# Fitting a minibinder to a charged surface on an amidase

A protein surface that mixes positive and negative charges with a few nonpolar patches poses an awkward chemical problem. Its polar groups are already well served by water, so a binder has to replace the hydrogen bonds it displaces while also fitting against the nonpolar parts. The site considered here, on an N-acetylmuramoyl-L-alanine amidase from Bacillota, is such a surface, and the binder is an 89-residue helical miniprotein. All structures and outcomes below are computed predictions, and none comes from an assay.

Target sequence, possibly one domain of the enzyme: MSLANNSYIVEIKEAHIMWGEYHPSRHSHSRREIYGEGYIQIPSDVAYKFNIFNSNNPFGISARYYCTSYDSYYDGWLLAQGNQSNPIYAKQFAEEGNLKGIGDWYDYVGATAGDYVKVVFTPQNHIIIEHSIDRFSFHI

Starting binder: MPRTAREIIEELLRLLRENPRISPSVKDRAAALLHEFWEVGGYRELEGYSEEDIEIIRRFQDQADDPQAEIDEEALEDQIAFLERLLRR

Modelled complex:
Amino acid sequence: MSLANNSYIVEIKEAHIMWGEYHPSRHSHSRREIYGEGYIQIPSDVAYKFNIFNSNNPFGISARYYCTSYDSYYDGWLLAQGNQSNPIYAKQFAEEGNLKGIGDWYDYVGATAGDYVKVVFTPQNHIIIEHSIDRFSFHI
Amino acid sequence: MPRTAREIIEELLRLLRENPRISPSVKDRAAALLHEFWEVGGYRELEGYSEEDIEIIRRFQDQADDPQAEIDEEALEDQIAFLERLLRR
Repeated sequence: MSLANNSYIVEIKEAHIMWGEYHPSRHSHSRREIYGEGYIQIPSDVAYKFNIFNSNNPFGISARYYCTSYDSYYDGWLLAQGNQSNPIYAKQFAEEGNLKGIGDWYDYVGATAGDYVKVVFTPQNHIIIEHSIDRFSFHI
Repeated sequence: MPRTAREIIEELLRLLRENPRISPSVKDRAAALLHEFWEVGGYRELEGYSEEDIEIIRRFQDQADDPQAEIDEEALEDQIAFLERLLRR
């Protein structure tokens, strides 16, 4: 919590919702409730501005964020994760130990590519998330 | 001596203006300049801009960072205009 105004909005892209595979089951095969893995992007400007370090950061700083959603469906722990090209800063939030957690939330709220997520940081690495079809309709 | 955020924007702007067709090597260099920009606190230069404006640099960076993507003409034109605005304060 290093800044007074601490939120960001990011557009949802197809890769964010379908990070893993989606397989319509048989029981239909095509309507099954199996959802892909999902994540929330952390753009570079946000990661650097808020010092969102990845889980492998060299400083020993926690990358765990307690997360709740405005709609009350999501309640869990997210891990800020990076990739091999940036050893310090994170590129995404995904549920710790459960790559389907955020994907389940996307399905619950009916998120599709082109929609938006707002992320609000509160003290002590706590975040609140909300989905919207446009960037002007957020409550948080 | 490390470059300032402003010096990096000036270099990036020059690179993009001089290369109206972005080759893979220019794309890689633009991505590296943006990474350096963030490292020196360049996010402070974005204070006061709308989310719509900030999306311009994000879209450009997403294309620049993706080895499978090309920088499209609109993203390039918008980025050049945005960098010019940043330098004018």

In the starting model, the binder's second helix meets a helical stretch of the target. Binder His35 hydrogen bonds to target Tyr48, binder Trp38 lies against target Ser44, Asp45 and Tyr48, and binder Glu39 also rests on Tyr48. From the third helix, binder Tyr43 leans on target Tyr48 and Lys49.

The fourth helix supplies a row of polar side chains. Binder Arg58 reaches target Ile9, Pro43 and Asp45, binder Gln61 hydrogen bonds to target Ser44, and binder Asp62 pairs with target Lys13. Binder Glu55 sits near target Glu11, which carries the same charge.

Each variant makes one substitution in the current lead, meaning the best design so far, and is compared with it. At the outset, that is the starting binder.

## 1. Glu45Leu

With leucine replacing Glu45 in the binder's third helix, the modelled interface deteriorates. Neither side chain makes a lasting contact with the target. Elsewhere, binder Arg58 gains some packing against target Asp45, but that hardly explains a loss. Trading a solvent-friendly charge for a hydrophobic group may affect the binder itself. The substitution is not kept.

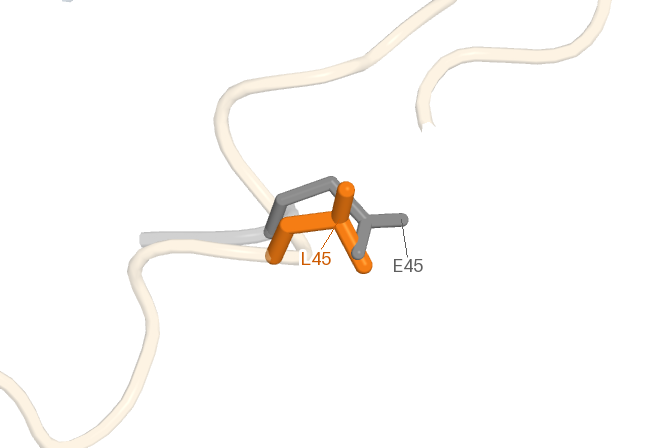
Glu45Leu, with no target residue near enough to draw; in the close-ups the old side chain is gray, the new one orange and target residues blue. Dashes in these pictures mark polar contacts in a single prediction; the discussion ignores those that don't recur across predictions.

## 2. Glu51Val

Predicted affinity decreases sharply when Glu51, in the binder's fourth helix, becomes valine. The glutamate only grazes target Ile9 and Arg135, yet the variant cannot be placed reliably on the target. A carboxylate can attract an arginine without close packing, so the lost charge is a plausible cause. Valine also branches next to the backbone, which suits a helix poorly. The current lead stays.

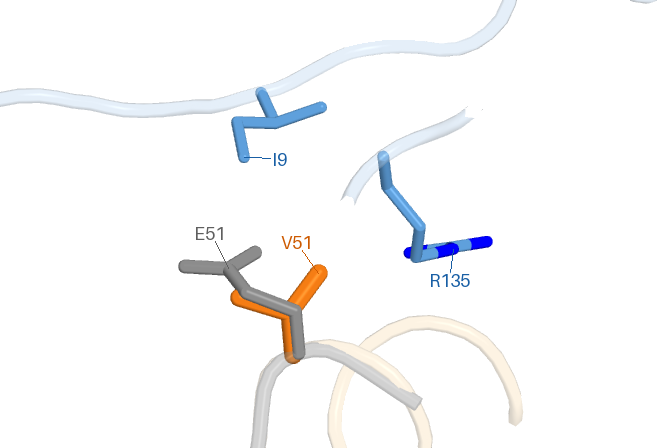
Glu51Val, overlaid on the earlier design's pose, with target Ile9 and Arg135.

## 3. Gln61Leu

Changing Gln61 in the fourth helix to leucine leaves predicted affinity essentially unchanged. Glutamine hydrogen bonds to target Ser44, whereas leucine has no polar group and only brushes it. However, binder Trp38 now forms a hydrogen bond to that serine, and binder Arg58 adds packing against target Asp45. These gains may offset the loss, suggesting that Ser44 can accept a different partner. With no clear advantage, the leucine is not carried forward.

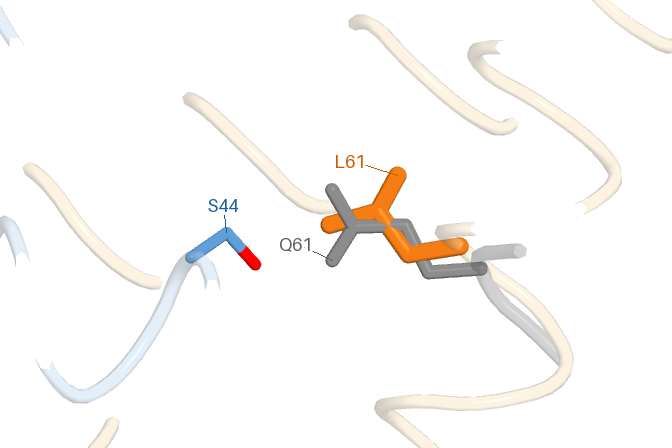
Gln61Leu beside target Ser44.

## 4. Glu39Trp

Tryptophan in place of Glu39, in the second helix, makes the modelled interface deteriorate severely. The glutamate rests against target Tyr48, but the variant has no dependable binding geometry. An aromatic ring can be a good partner for tyrosine, provided there is room. Here binder His35, Trp38 and Tyr43 already surround it, so the large indole may crowd an occupied space. The substitution is dropped.

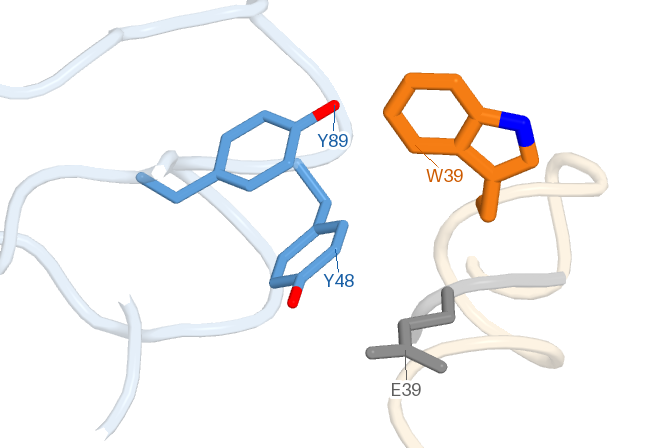
Glu39Trp with target Tyr48 and Tyr89.

## 5. Asp62Val

This variant swaps Asp62 in the fourth helix for valine, and predicted affinity decreases steeply. Aspartate forms a salt bridge with target Lys13, a loop residue. Valine offers that lysine neither a countercharge nor a hydrogen bond, and the model no longer settles on a trustworthy complex. The loss of the ion pair is the likeliest explanation, although valine's branched shape could contribute. Asp62 remains.

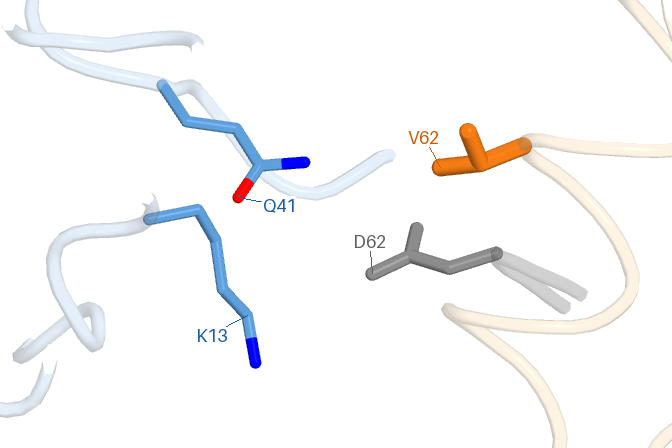
Asp62Val with target Lys13 and Gln41.

## 6. Arg58His

When histidine replaces Arg58 in the fourth helix, the modelled interface deteriorates markedly. The arginine hydrogen bonds to the backbone of target Ile9, lies against target Pro43 and forms a salt bridge with target Asp45. Histidine is shorter and mostly uncharged at neutral pH, so it probably cannot span this set of partners. The variant's position on the target becomes uncertain, and the current lead is retained.

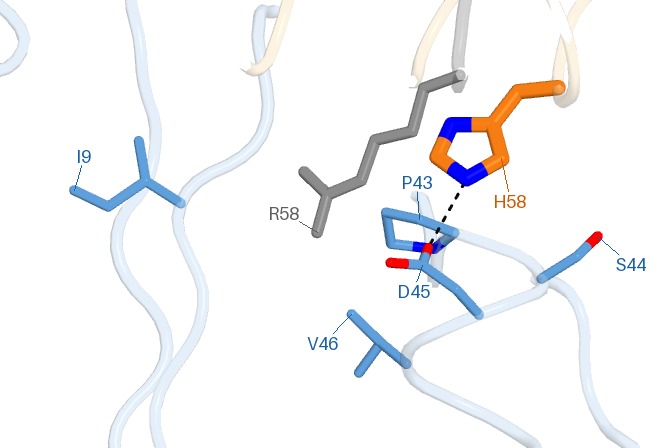
Arg58His among target Ile9, Pro43, Ser44, Asp45 and Val46.

## 7. Glu55Ala

Trimming Glu55 in the fourth helix to alanine brings a large decrease in predicted affinity. The glutamate lies close to target Glu11, so removing it might be expected to relieve repulsion. Instead, no reliable complex emerges, a result that this contact does not explain. Target Arg135 is also in the neighbourhood, and the glutamate may contribute to a wider balance of charges, but that is conjecture. Glu55 stays.

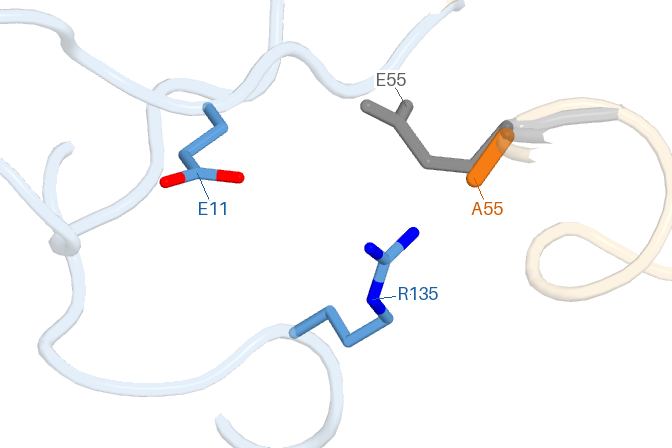
Glu55Ala, superimposed on the earlier design's pose, with target Glu11 and Arg135.

## 8. Tyr43Glu

The modelled interface deteriorates greatly with glutamate at binder position 43, in the third helix. The original tyrosine presents a broad ring to target Tyr48 and Lys49. Glutamate could in principle pair with the lysine, but it gives up that surface and brings a negative charge near target Asp45. Either effect may explain why the variant finds no convincing placement. It is set aside.

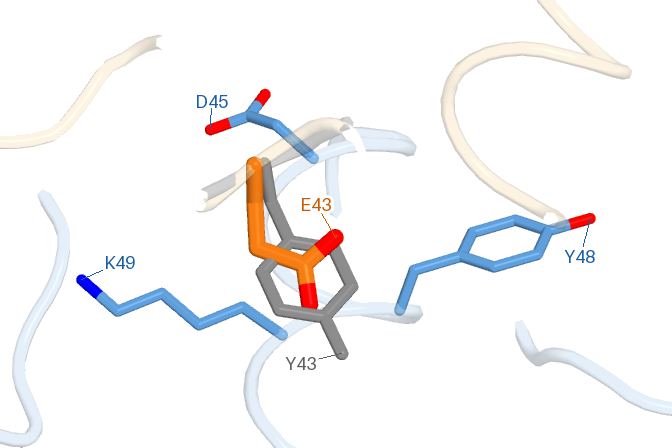
Tyr43Glu, overlaid on the earlier design's pose, with target Asp45, Tyr48 and Lys49.

## 9. Arg58Gln

Glutamine at binder position 58 causes predicted affinity to decrease sharply. Its amide can donate hydrogen bonds, but it has less reach than arginine and cannot form the salt bridge to target Asp45. As with histidine, the bound arrangement is unresolved. Together, the two variants suggest that polarity is not enough, and that linking target Ile9, Pro43 and Asp45 takes length, positive charge or both. Arg58 is kept.

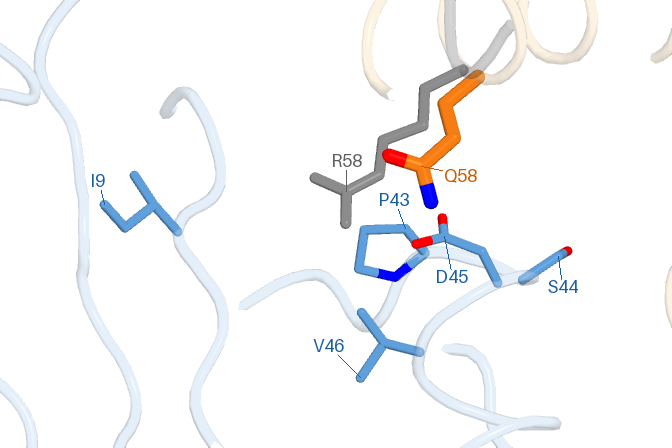
Arg58Gln, placed on the earlier design's pose, with target Ile9, Pro43, Ser44, Asp45 and Val46.

## 10. Tyr43His

With histidine substituted for binder Tyr43, the modelled interface deteriorates, though less than with glutamate. The new ring still rests against target Lys49 but loses the contact with target Tyr48. A smaller polar ring appears able to do part of tyrosine's job without covering both neighbours. The current lead is unchanged.

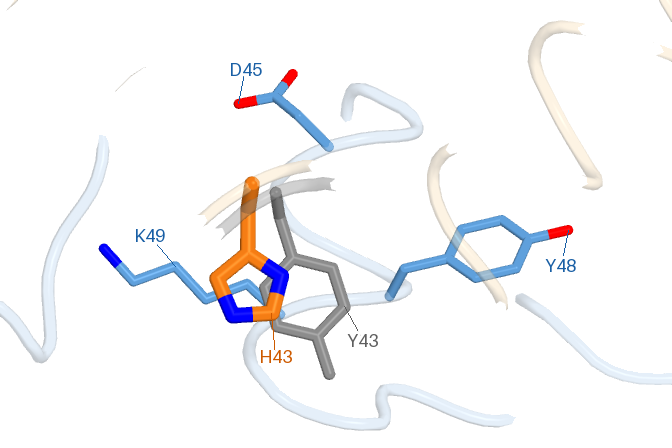
Tyr43His with target Asp45, Tyr48 and Lys49.

## 11. Gln61His

Predicted affinity decreases when binder Gln61 becomes histidine. The hydrogen bond to target Ser44 gives way to a glancing contact, and binder Glu39 loses its packing against target Tyr48. Leucine also gave up the serine bond, but in that variant binder Trp38 supplied another. No such replacement appears here, which may account for the difference. Glutamine remains.

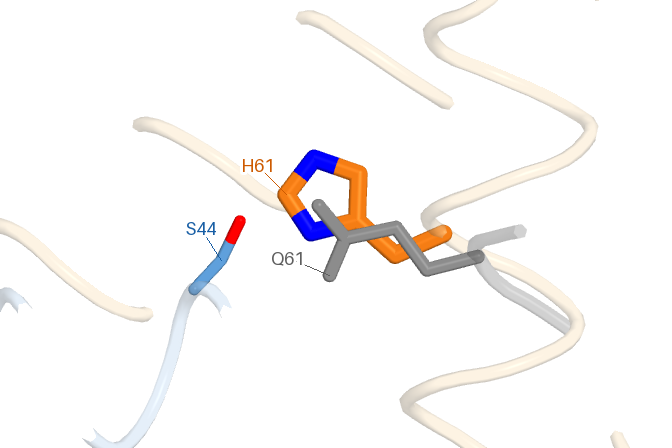
Gln61His beside target Ser44.

## 12. Tyr43Val

Putting valine at binder position 43 makes the modelled interface deteriorate drastically. Tyrosine's contacts with target Tyr48 and Lys49 give way to a complex too uncertain to interpret. Valine is hydrophobic but short, and it probably cannot reach across the surface that the ring covers. It is not adopted.

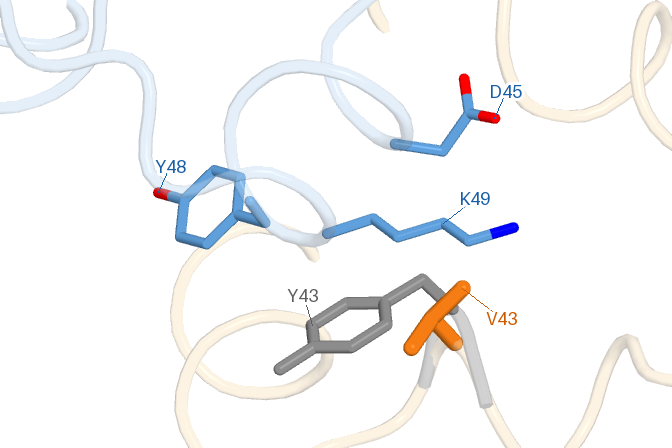
Tyr43Val with target Asp45, Tyr48 and Lys49.

## 13. Tyr43Phe

Replacing binder Tyr43 with phenylalanine produces a large decrease in predicted affinity. Only the hydroxyl is removed, yet the variant has no well-defined placement. Tyrosine's contacts with target Tyr48 and Lys49 involve packing, with no identified hydrogen bond, so they do not explain the size of the effect.

Across this position, histidine does less harm than glutamate, valine or phenylalanine. One reading is that the site prefers a ring that also carries a polar group, which would suit a patch bordered by target Asp45 and Lys49. Tyr43 stays.

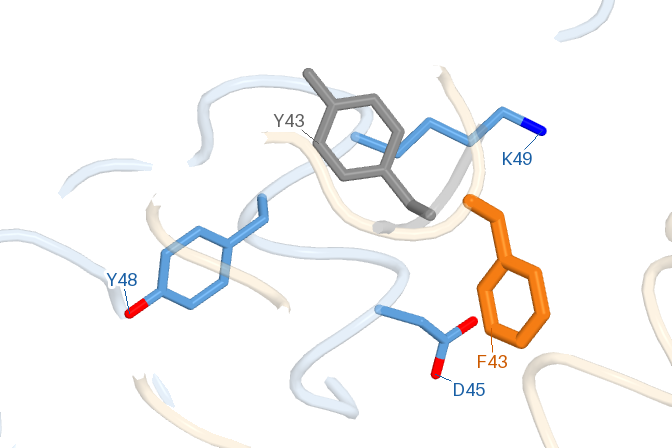
Tyr43Phe, superimposed on the earlier design's pose, with target Asp45, Tyr48 and Lys49.

## 14. Glu51Asp

Shortening binder Glu51 to aspartate makes the modelled interface improve. Both side chains touch target Ile9 and Arg135 only lightly, so there is no new contact to credit. Aspartate keeps the negative charge that valine removed, and it may hold that charge near the arginine with less flexibility. This variant becomes the current lead.

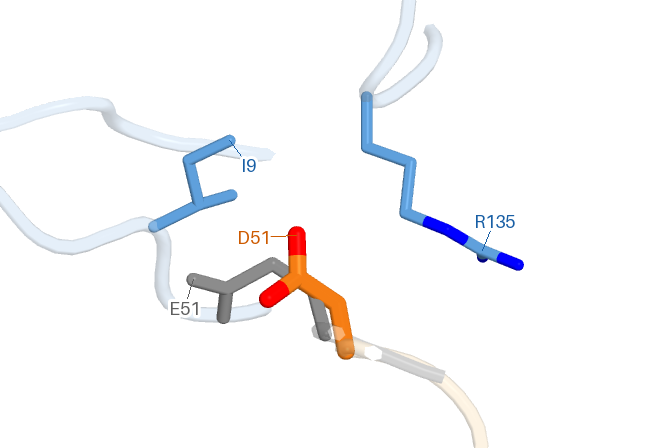
Glu51Asp with target Ile9 and Arg135.

## 15. Glu39Gly

On the lead carrying Asp51, changing binder Glu39 to glycine increases predicted affinity. Glutamate lies against target Tyr48, while glycine scarcely reaches it, so the gain comes with less direct contact. Glycine also tends to destabilize helices. Taken with the tryptophan result, this suggests that the position is better left small, perhaps giving the neighbouring rings room or sparing a carboxylate from partial burial. The current lead now carries both Gly39 and Asp51.

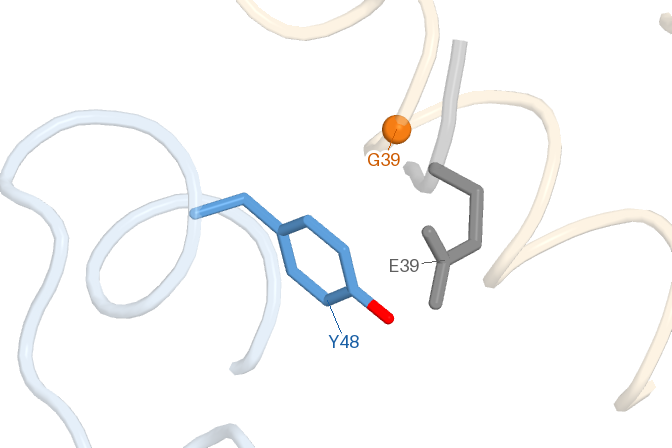
Glu39Gly next to target Tyr48.

## 16. Met1Pro

Proline in place of the binder's Met1 leaves the modelled interface about as it was. The residue sits in the loop at the start of the chain, and neither side chain holds a contact with the target. A change there would be expected to matter little. The substitution is not carried forward.

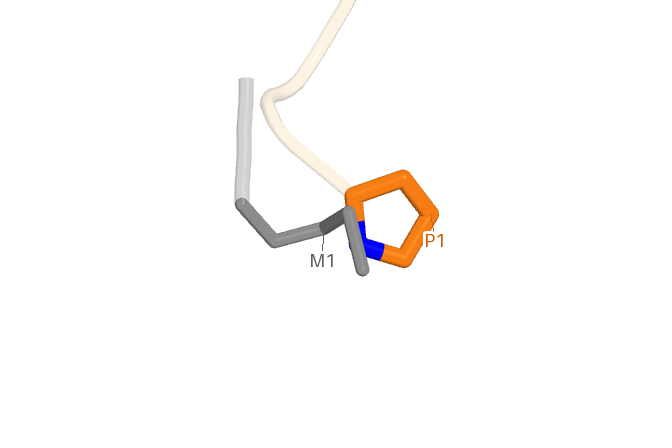
Met1Pro, with no target residue close enough to show.

## 17. Gln79Val

Predicted affinity decreases greatly when Gln79, in the binder's fifth helix, becomes valine. Neither residue has a persistent contact with the target, but the binder shifts its position on the site. Direct contacts do not account for this. Valine may disturb the helix or its fit against the rest of the binder, moving the interface indirectly. The current lead stands.

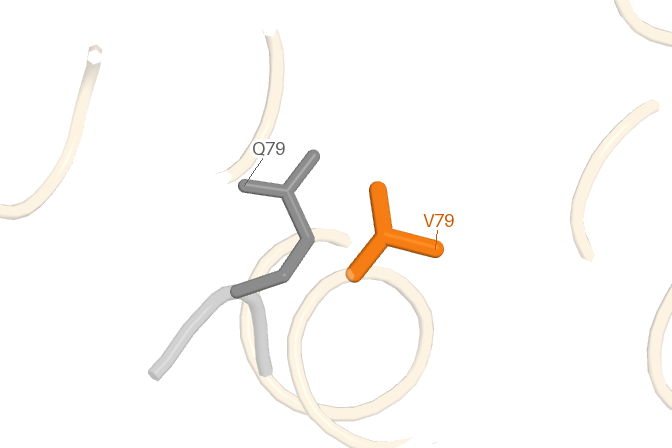
Gln79Val, with no target residue within drawing distance.

## What this target wants from a binder

The best design carries Glu39Gly and Glu51Asp. Its predicted affinity is far higher than that of the starting binder, and its interface is modelled with confidence.

Final binder: MPRTAREIIEELLRLLRENPRISPSVKDRAAALLHEFWGVGGYRELEGYSDEDIEIIRRFQDQADDPQAEIDEEALEDQIAFLERLLRR

The original contacts of binder His35, Trp38, Tyr43, Arg58, Gln61 and Asp62 persist. In this model, binder Asp51 also rests against target Arg135, and binder Asp62 adds a hydrogen bond to target Gln41.

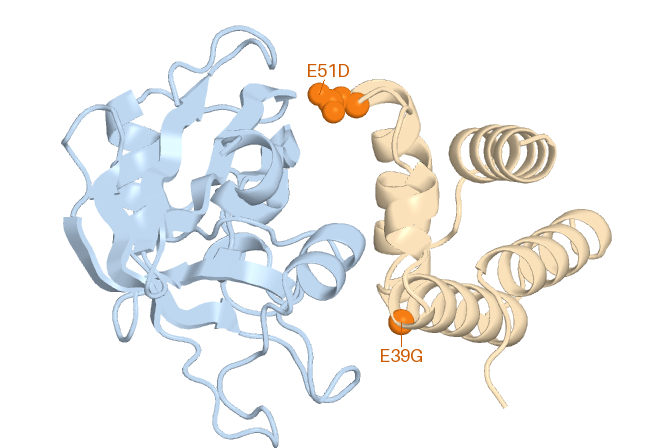
The final complex, with the target pale blue, the binder pale orange and the side chains that differ from the start as orange spheres.

Around target Tyr48, the predictions favor tyrosine at binder position 43, where even phenylalanine is a poor substitute, and glycine at position 39. Binder His35 and Trp38 complete this cluster, although neither was varied.

Along the fourth helix, they favor arginine at binder position 58 to link target Ile9, Pro43 and Asp45. They also favor short acidic side chains at position 62, facing target Lys13, and at position 51, beside target Arg135. Position 61 accepts glutamine or leucine, apparently as long as target Ser44 keeps a hydrogen-bonding partner. Glutamate is preferred to alanine at position 55 despite the nearby like charge.

The predictions argue against bulk at binder position 39, shorter neutral side chains at 58, histidine at 61 and stripping the acidic groups from 51, 55 or 62. They also call for care away from the contact surface, since hydrophobic substitutions at binder positions 45 and 79 both decrease predicted affinity.